# Nanobody substitutions against an MbtH family protein

The target is an MbtH family protein from Streptomyces triticirhizae.

Target sequence: MDSITAYARYDADWHIFVHEGDRSLGYCAGHPEEEFDPEDGTAALREGGWEVTGPWVEVPADAPDAEEGQWAAPVVRIAPETETVL

Starting nanobody, numbered sequentially along the chain: QVQLQESGGGLVQPGGSLRLSCTASESIDIFDAVGWYRQISGKERELVARIIIGNGYTDYSDSVKGRFTITRDNTKNTVYLQMNSLKRGDTAVYYCNAILDEYGKYRSIWGQGTQVTVSS

Predicted complex (target, then binder):
């Protein structure tokens, strides 16, 4: 049972990939500024159905998961939305 | 190897319309996102419109909201950018981009770019 992690990578804007181990669970897009903004990353994930459950941390260049992204945060899937009305 | 082929650029008068096409060498369904970016002369490449393939959500820059529409046609492996009410400030090279995440291995594919010129 692997935790679920969001990884953010910059290429013209931020791209956020949601992984459970090797499994790709989702994708969200972030802001265009090259300096990472954790609040924007968290908002993008929420819009995509993911809740950030811990701090965003910079991934060191020599870390095992450096190829997955430049920033990482733990996430969970948001329970079905109760605000959806007919 | 996945390739993107752009078309539809050209010269148009202010207020006019153009439709850009981005045709992939594989099914659109393999991507996480397909989008259009533009580079206005003297500026950095910027997002114009994006479609997130898994849920169909679209994302537009504020400068094009209400004027541009991104759509896809999976039967043609093509993503379109319908550009209406064009302004001189829309003059740029427009690039198609596709994002693919293969088991943590990020791939970003760019088209060659197509020039859009809005001038009277």
């Amino acid at each position: 049972m692997d935790s679920i992690t969001a990884y953010a990578r910059y290429d013209a804007d931020w791209h956020i990939f949601v992984h459970e181990g090797d499994r790709s669970l989702g994708y969200c897009a972030g802001h265009p500024e090259e300096e990472f903004d954790p609040e924007d990353g968290t908002a993008a994930l929420r819009e995509g159905g993911w809740e950030v459950t811990g701090p965003w941390v910079e991934v060191p260049a020599d870390a095992p998961d450096a190829e997955e992204g430049q920033w990482a945060a733990p996430v969970v899937r948001i329970a079905p939305e109760t605000e959806t009305v007919l | 190897q996945v390739q993107l082929q752009e078309s539809g650029g050209g010269l148009v008068q202010p207020g006019g319309s153009l439709r850009l096409s981005c045709t992939a060498s594989e099914s659109i369904d393999i991507f996480d996102a397909v989008g259009w970016y533009r580079q206005i002369s003297g500026k950095e490449r910027e997002l114009v419109a994006r479609i997130i393939i898994g849920n169909g959500y679209t994302d537009y820059s504020d400068s094009v909201k209400g004027r541009f529409t991104i759509t896809r046609d999976n039967t043609k492996n093509t993503v379109y950018l319908q550009m209406n009410s064009l302004k001189r400030g829309d003059t740029a090279v427009y690039y198609c981009n596709a994002i693919l995440d293969e088991y943590g291995k990020y791939r970003s594919i760019w088209g060659q770019g197509t020039q859009v010129t809005v001038s009277s």

All structures here are predicted, and the binding outcomes are computed from them rather than measured.

## 1. D32N and D101L

Together, D32N in CDR1 and D101L in CDR3 are predicted to impair binding. Asn32 still rests against target Tyr27. Leu101 stays against target Phe17 and His19 but cannot make the aspartate's hydrogen bonds to His19 and Ser24. That loss may contribute, though neither substitution is isolated here. The starting design remains the reference.

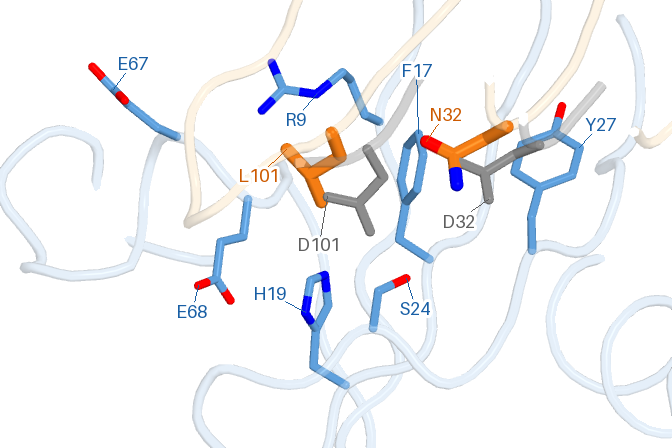
D32N and D101L near target Phe17, His19, Ser24 and Tyr27, with old side chains gray, new ones orange and target residues blue. The close-ups each come from a single predicted structure, whose polar contacts are dashed; the text counts only contacts that most of the models share.

## 2. D59N and G104T

With D59N in CDR2 and G104T in CDR3, predicted binding is essentially unchanged. Asn59 only grazes target Ala29, while Thr104 settles against target His19 and Asp22, where glycine made little contact. The added packing brings no net benefit, and neither is kept.

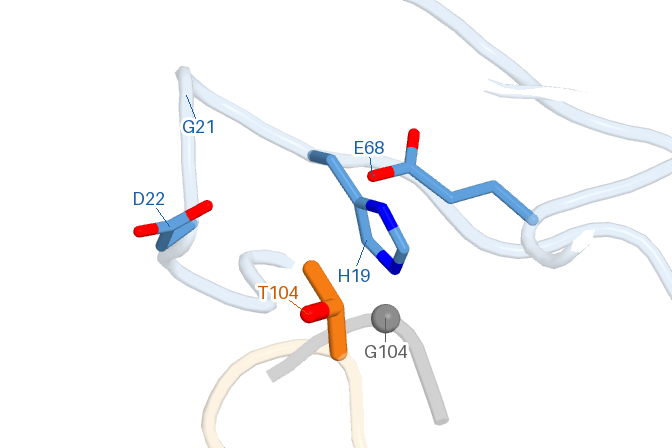
G104T beside target His19, Gly21, Asp22 and Glu68.

## 3. A33V

A33V in CDR1 leaves predicted binding about the same. Valine lies against target Tyr27 just as alanine does, so the extra methyl groups seem tolerated without adding much. The reference keeps alanine.

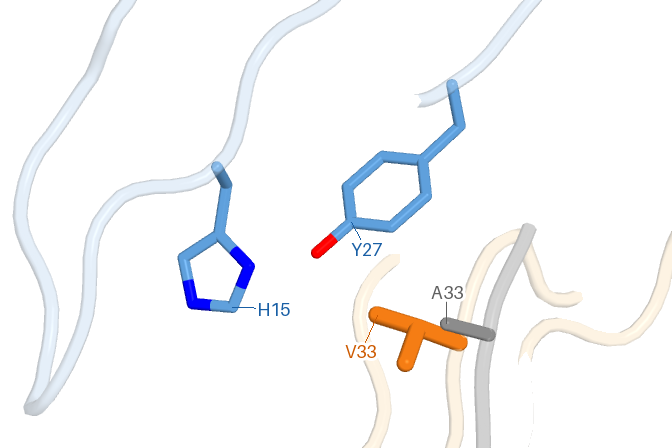
A33V with target His15 and Tyr27.

## 4. Y106F

The predicted effect of Y106F in CDR3 is positive. Tyrosine packs against target Arg9 and Phe17 and hydrogen-bonds to Asp11. Phenylalanine gives up that bond but keeps the packing and extends it to Asp11 and His15. Removing the hydroxyl probably lets the ring sit more snugly on the target's strands. This design becomes the reference.

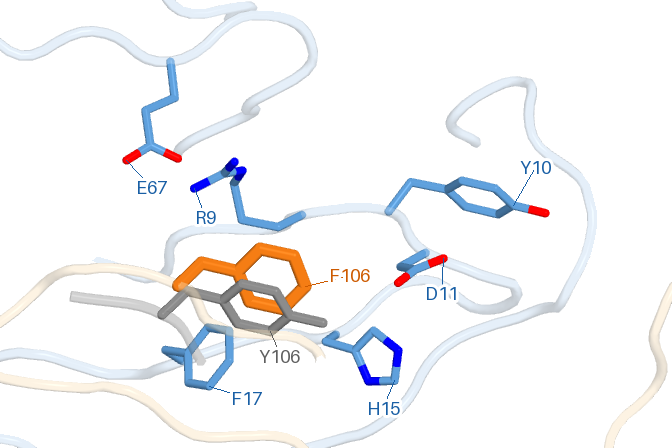
Y106F among target Arg9, Asp11, His15 and Phe17.

## 5. D101Y

D101Y is expected to give a much weaker binder. The reference aspartate touches target Phe17 and hydrogen-bonds to His19, whereas the tyrosine variant has no reliably placed complex. The ring may be hard to accommodate with the loops as they stand, and it is not adopted.

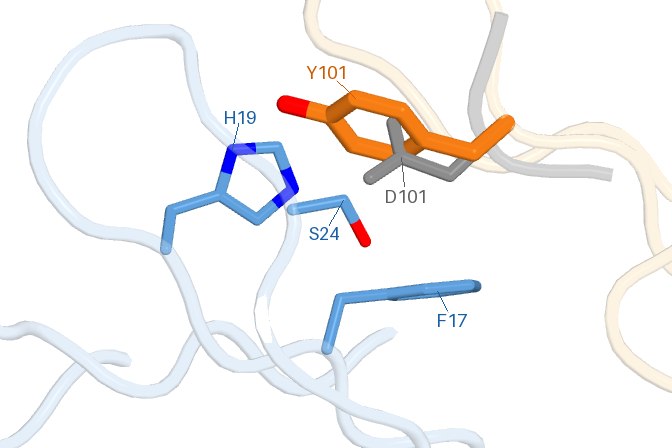
D101Y laid onto the earlier design's pose, near target Phe17, His19 and Ser24.

## 6. R50N

The design with R50N in CDR2 is predicted to bind worse. Arginine forms a salt bridge with target Asp13 and leans on Ala29. The shorter, neutral asparagine loses the bridge and only brushes Ala29, suggesting that reach and charge matter here. Arg50 stays.

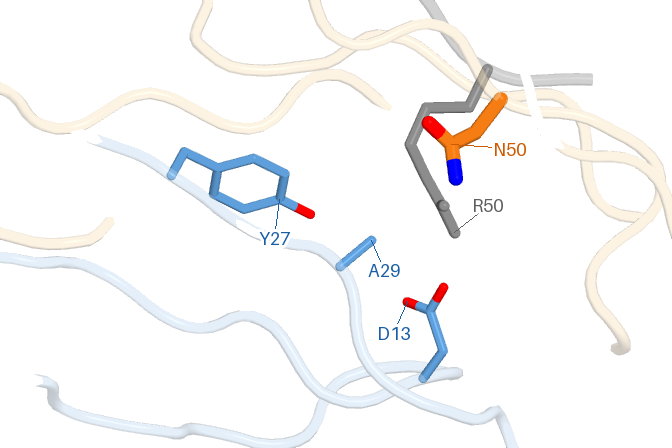
R50N with target Asp13, Tyr27 and Ala29.

## 7. I99R

I99R in CDR3 has a strongly negative predicted effect. Isoleucine sits against the rings of target His15 and Phe17, and with arginine the binding position becomes uncertain. A long, charged side chain is probably a poor match for this closely packed spot. The reference is retained.

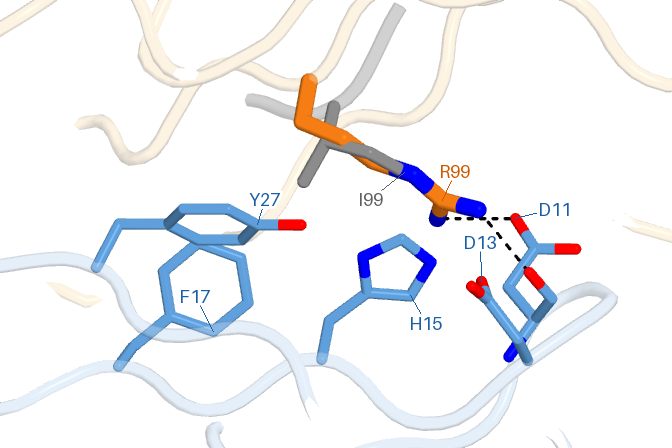
I99R near target Asp11, Asp13, His15, Phe17 and Tyr27.

## 8. I30S and Y57H

Combining I30S in CDR1 with Y57H in CDR2 makes little difference to predicted binding. Neither position touches the target consistently before or after, which would explain the indifference. Neither is carried forward.

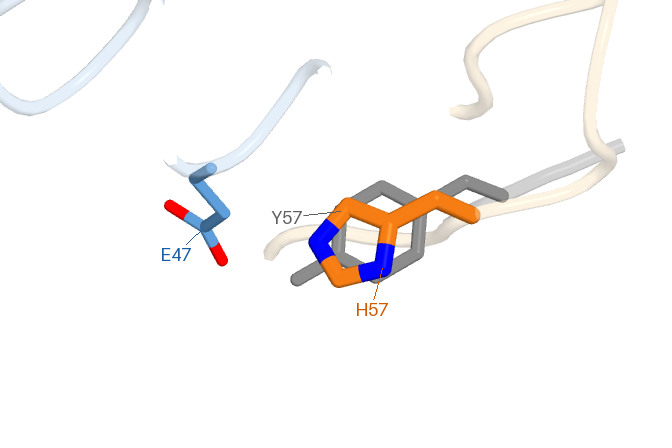
Y57H and target Glu47.

## 9. D101L

For D101L alone, predicted binding is about unchanged. The nanobody docks differently, however, with leucine against target Tyr7 and His19 in place of aspartate's Phe17 contact and His19 hydrogen bond. That bond is thus not indispensable. Because pose and background differ from design 1, the earlier loss cannot simply be assigned to D32N. The reference keeps Asp101.

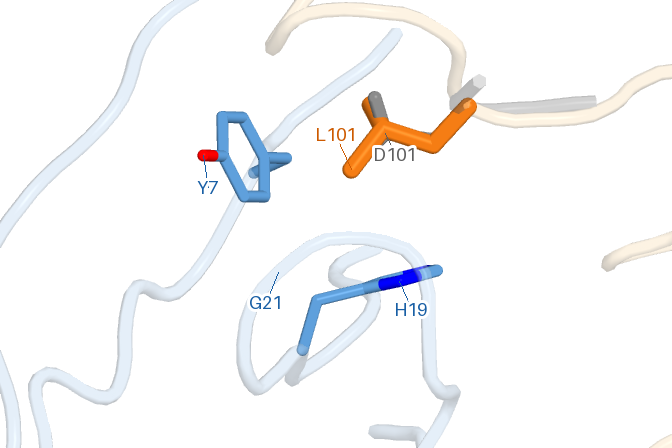
D101L near target Tyr7, His19 and Gly21, with the old binder laid onto the new pose.

## 10. I52T

The predicted effect of I52T in CDR2 is neutral. Isoleucine packs against target Tyr27, while the smaller, more polar threonine hardly reaches it. This contact seems to contribute little, and the reference is unaltered.

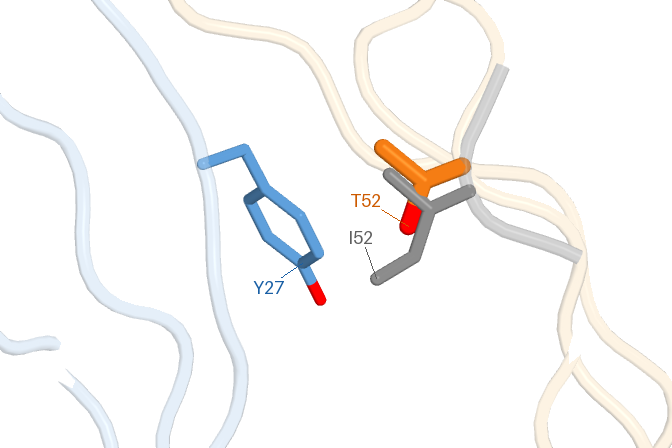
I52T next to target Tyr27.

## 11. S108N

S108N in CDR3 is predicted to impair binding severely. Like serine, asparagine touches and hydrogen-bonds to target Asp11, and it adds a bond to that residue's backbone. However, the nanobody's framework Trp110 loses both its packing and its hydrogen bond with Asp11. The larger side chain may gain its bond at its neighbor's expense. Ser108 stays.

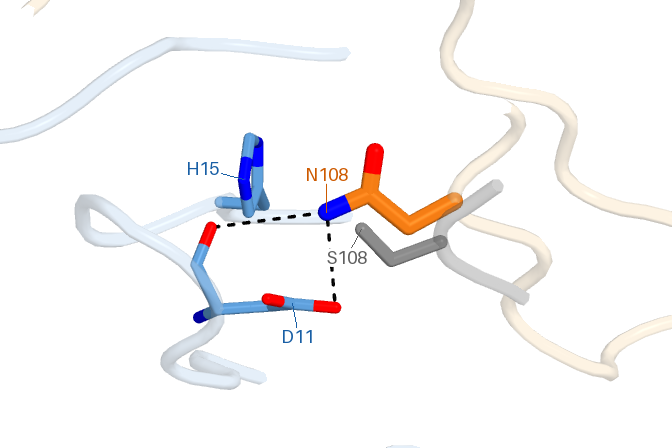
S108N with target Asp11 and His15.

## 12. D32F

With D32F, predicted binding is sharply reduced. Aspartate lies against target Phe17 and Tyr27, while phenylalanine keeps Tyr27 but trades Phe17 for Ser24. The nanobody's Phe106 also loses contact with target Asp11, hinting that the added bulk shifts the interface. The substitution is dropped.

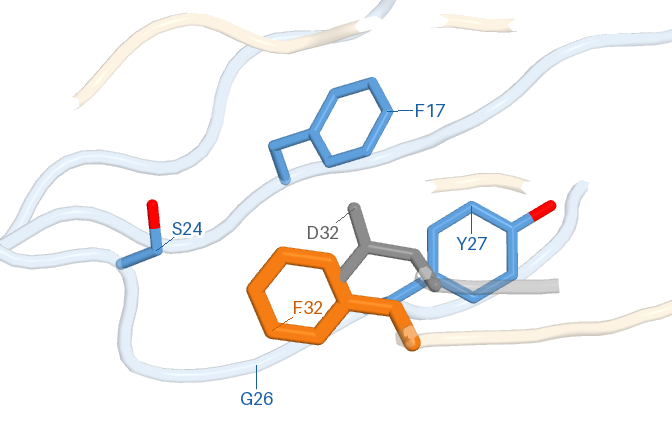
D32F among target Phe17, Ser24, Gly26 and Tyr27.

## 13. R50Y

The R50Y design is predicted to bind far worse. No dependable pose emerges, so its contacts cannot be read. Like asparagine, tyrosine lacks the charge to pair with target Asp13, and its rigid ring may add a steric cost. The reference stands.

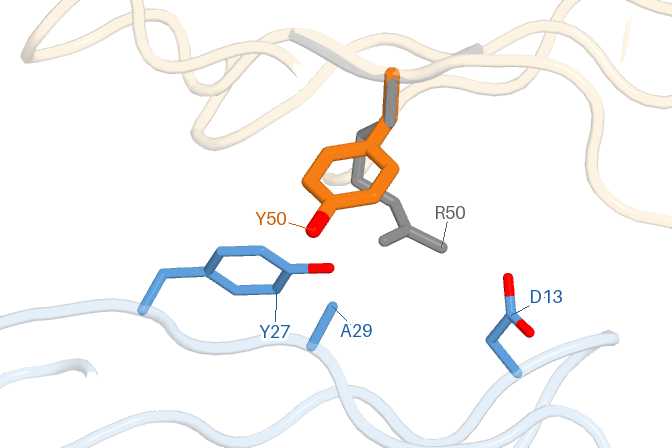
R50Y laid onto the earlier design's pose, near target Asp13, Tyr27 and Ala29.

## 14. D32W

The predicted effect of D32W is negative. Tryptophan keeps aspartate's contacts with target Phe17 and Tyr27 and spreads onto Ser24 and Gly26. Meanwhile the nanobody's Asp101 loses its Phe17 contact and switches its hydrogen bond from His19 to Ser24. As with phenylalanine, a large ring seems to disturb contacts elsewhere. Asp32 stays.

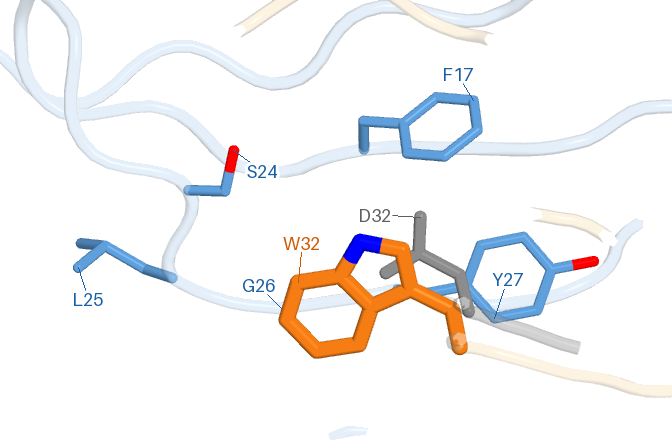
D32W beside target Phe17, Ser24, Leu25, Gly26 and Tyr27.

## 15. F106I and S108D

Pairing F106I with S108D is expected to give a far weaker binder, and the complex can no longer be modelled with confidence. Isoleucine removes the flat ring that covers target Arg9, Asp11, His15 and Phe17, while aspartate would bring a negative charge beside target Asp11. Either could be responsible, and neither is kept.

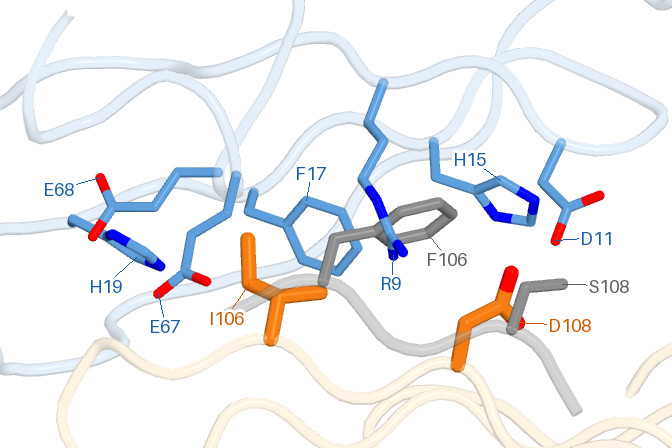
F106I and S108D near target Arg9, Asp11, His15 and Phe17.

## 16. G54L and I99V

G54L in CDR2 together with I99V is predicted to improve binding. Leu54 lightly touches target Leu25 and Gly26, where glycine had no consistent contact. Val99 keeps isoleucine's packing against target His15 and Phe17 and also meets Tyr27.

Elsewhere, the nanobody's Asp32 gains a hydrogen bond to Ser24, Arg50 moves from Ala29 to Tyr27, and Asp101 exchanges its His19 hydrogen bond for a salt bridge with Arg9. The interface appears to resettle, though the credit cannot be divided between the substitutions. Both enter the reference.

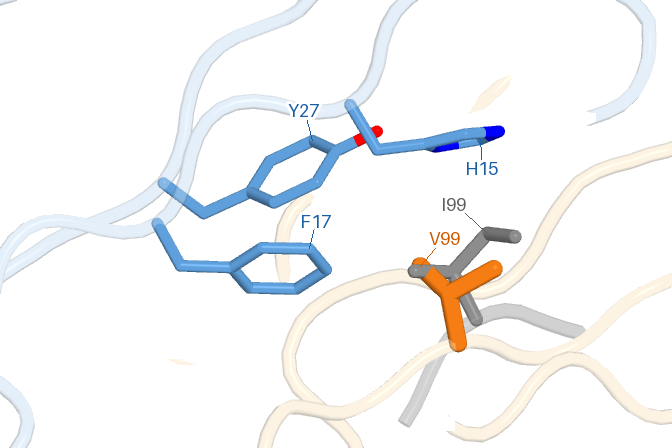
I99V among target His15, Phe17 and Tyr27.

## 17. L54W and L100F

Predicted binding is reduced by L54W combined with L100F in CDR3. Trp54 loses leucine's light contact with target Leu25 and Gly26, and Phe100 only skims target Phe17, as leucine does. The nanobody also loses the Asp32 hydrogen bond to Ser24 and the Asp101 salt bridge to Arg9. The added bulk seems to undo part of the resettling, and both leucines stay.

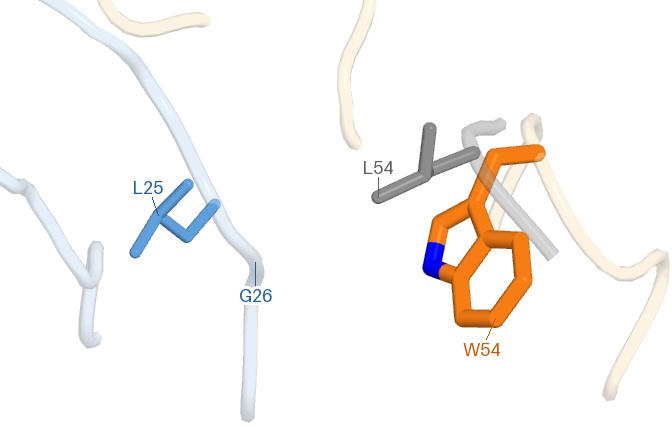
L54W with target Leu25 and Gly26.

## 18. D101Y

On the current reference, D101Y is expected to give a stronger binder. Tyrosine forfeits aspartate's salt bridge with target Arg9, but keeps the packing against Phe17 and His19 and extends it to Tyr7 and Gln70. It also hydrogen-bonds to Gln70 and makes a backbone hydrogen bond with His19, while the nanobody's Leu54 now packs against target Leu25.

The same substitution is strongly unfavorable in design 5, which lacks only G54L and I99V. One or both presumably let the ring reach this site. This design becomes the reference.

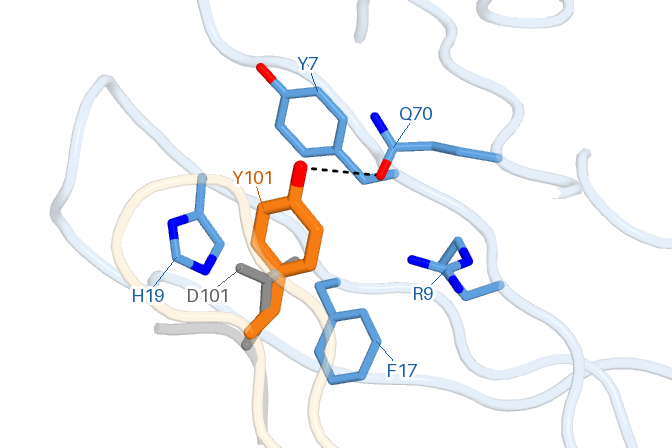
D101Y among target Tyr7, Arg9, Phe17, His19 and Gln70.

## What the predictions favor

The best design carries G54L, I99V, D101Y and Y106F. Its interface is modelled with confidence, and it is predicted to bind far better than the starting nanobody.

Final sequence: QVQLQESGGGLVQPGGSLRLSCTASESIDIFDAVGWYRQISGKERELVARIIILNGYTDYSDSVKGRFTITRDNTKNTVYLQMNSLKRGDTAVYYCNAVLYEYGKFRSIWGQGTQVTVSS

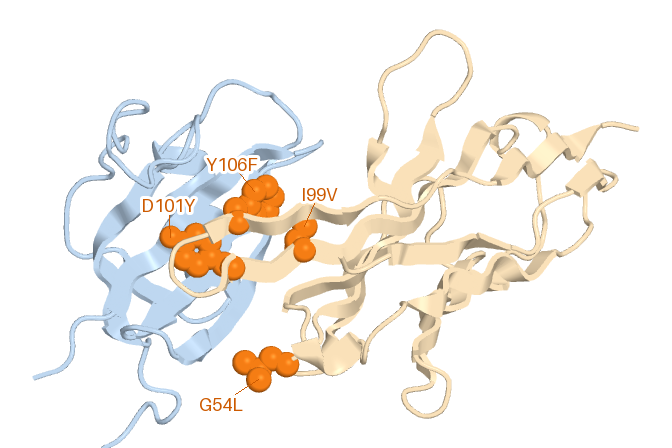
The whole final complex, with the target pale blue, the nanobody pale orange and side chains that differ from the start as orange spheres.

The predictions favor covering the target's exposed strand face, around His15, Phe17 and Tyr27, with well-fitted nonpolar side chains. On the nanobody, that means a compact aliphatic residue at 99 and phenylalanine at 106. Tyrosine at 101 extends the interface to target Tyr7 and Gln70, but is favored only in the background with Leu54 and Val99.

The target's acidic residues call for polar partners. The nanobody's Arg50 pairs with Asp13, supported by a hydrogen bond from framework Tyr37, while the small Ser108 shares Asp11 with Trp110. Aspartate remains the preferred residue at 32, against target Phe17, Ser24 and Tyr27.

The predictions argue against replacing Arg50 with a neutral residue, putting arginine at 99, enlarging Ser108 to asparagine or placing large aromatics at 32. The substitutions tried at 30, 33, 52, 57, 59 and 104 make little difference. An added contact seems to help only when the surrounding interface can accommodate it, so a substitution that is unfavorable in one background can be worth revisiting in another.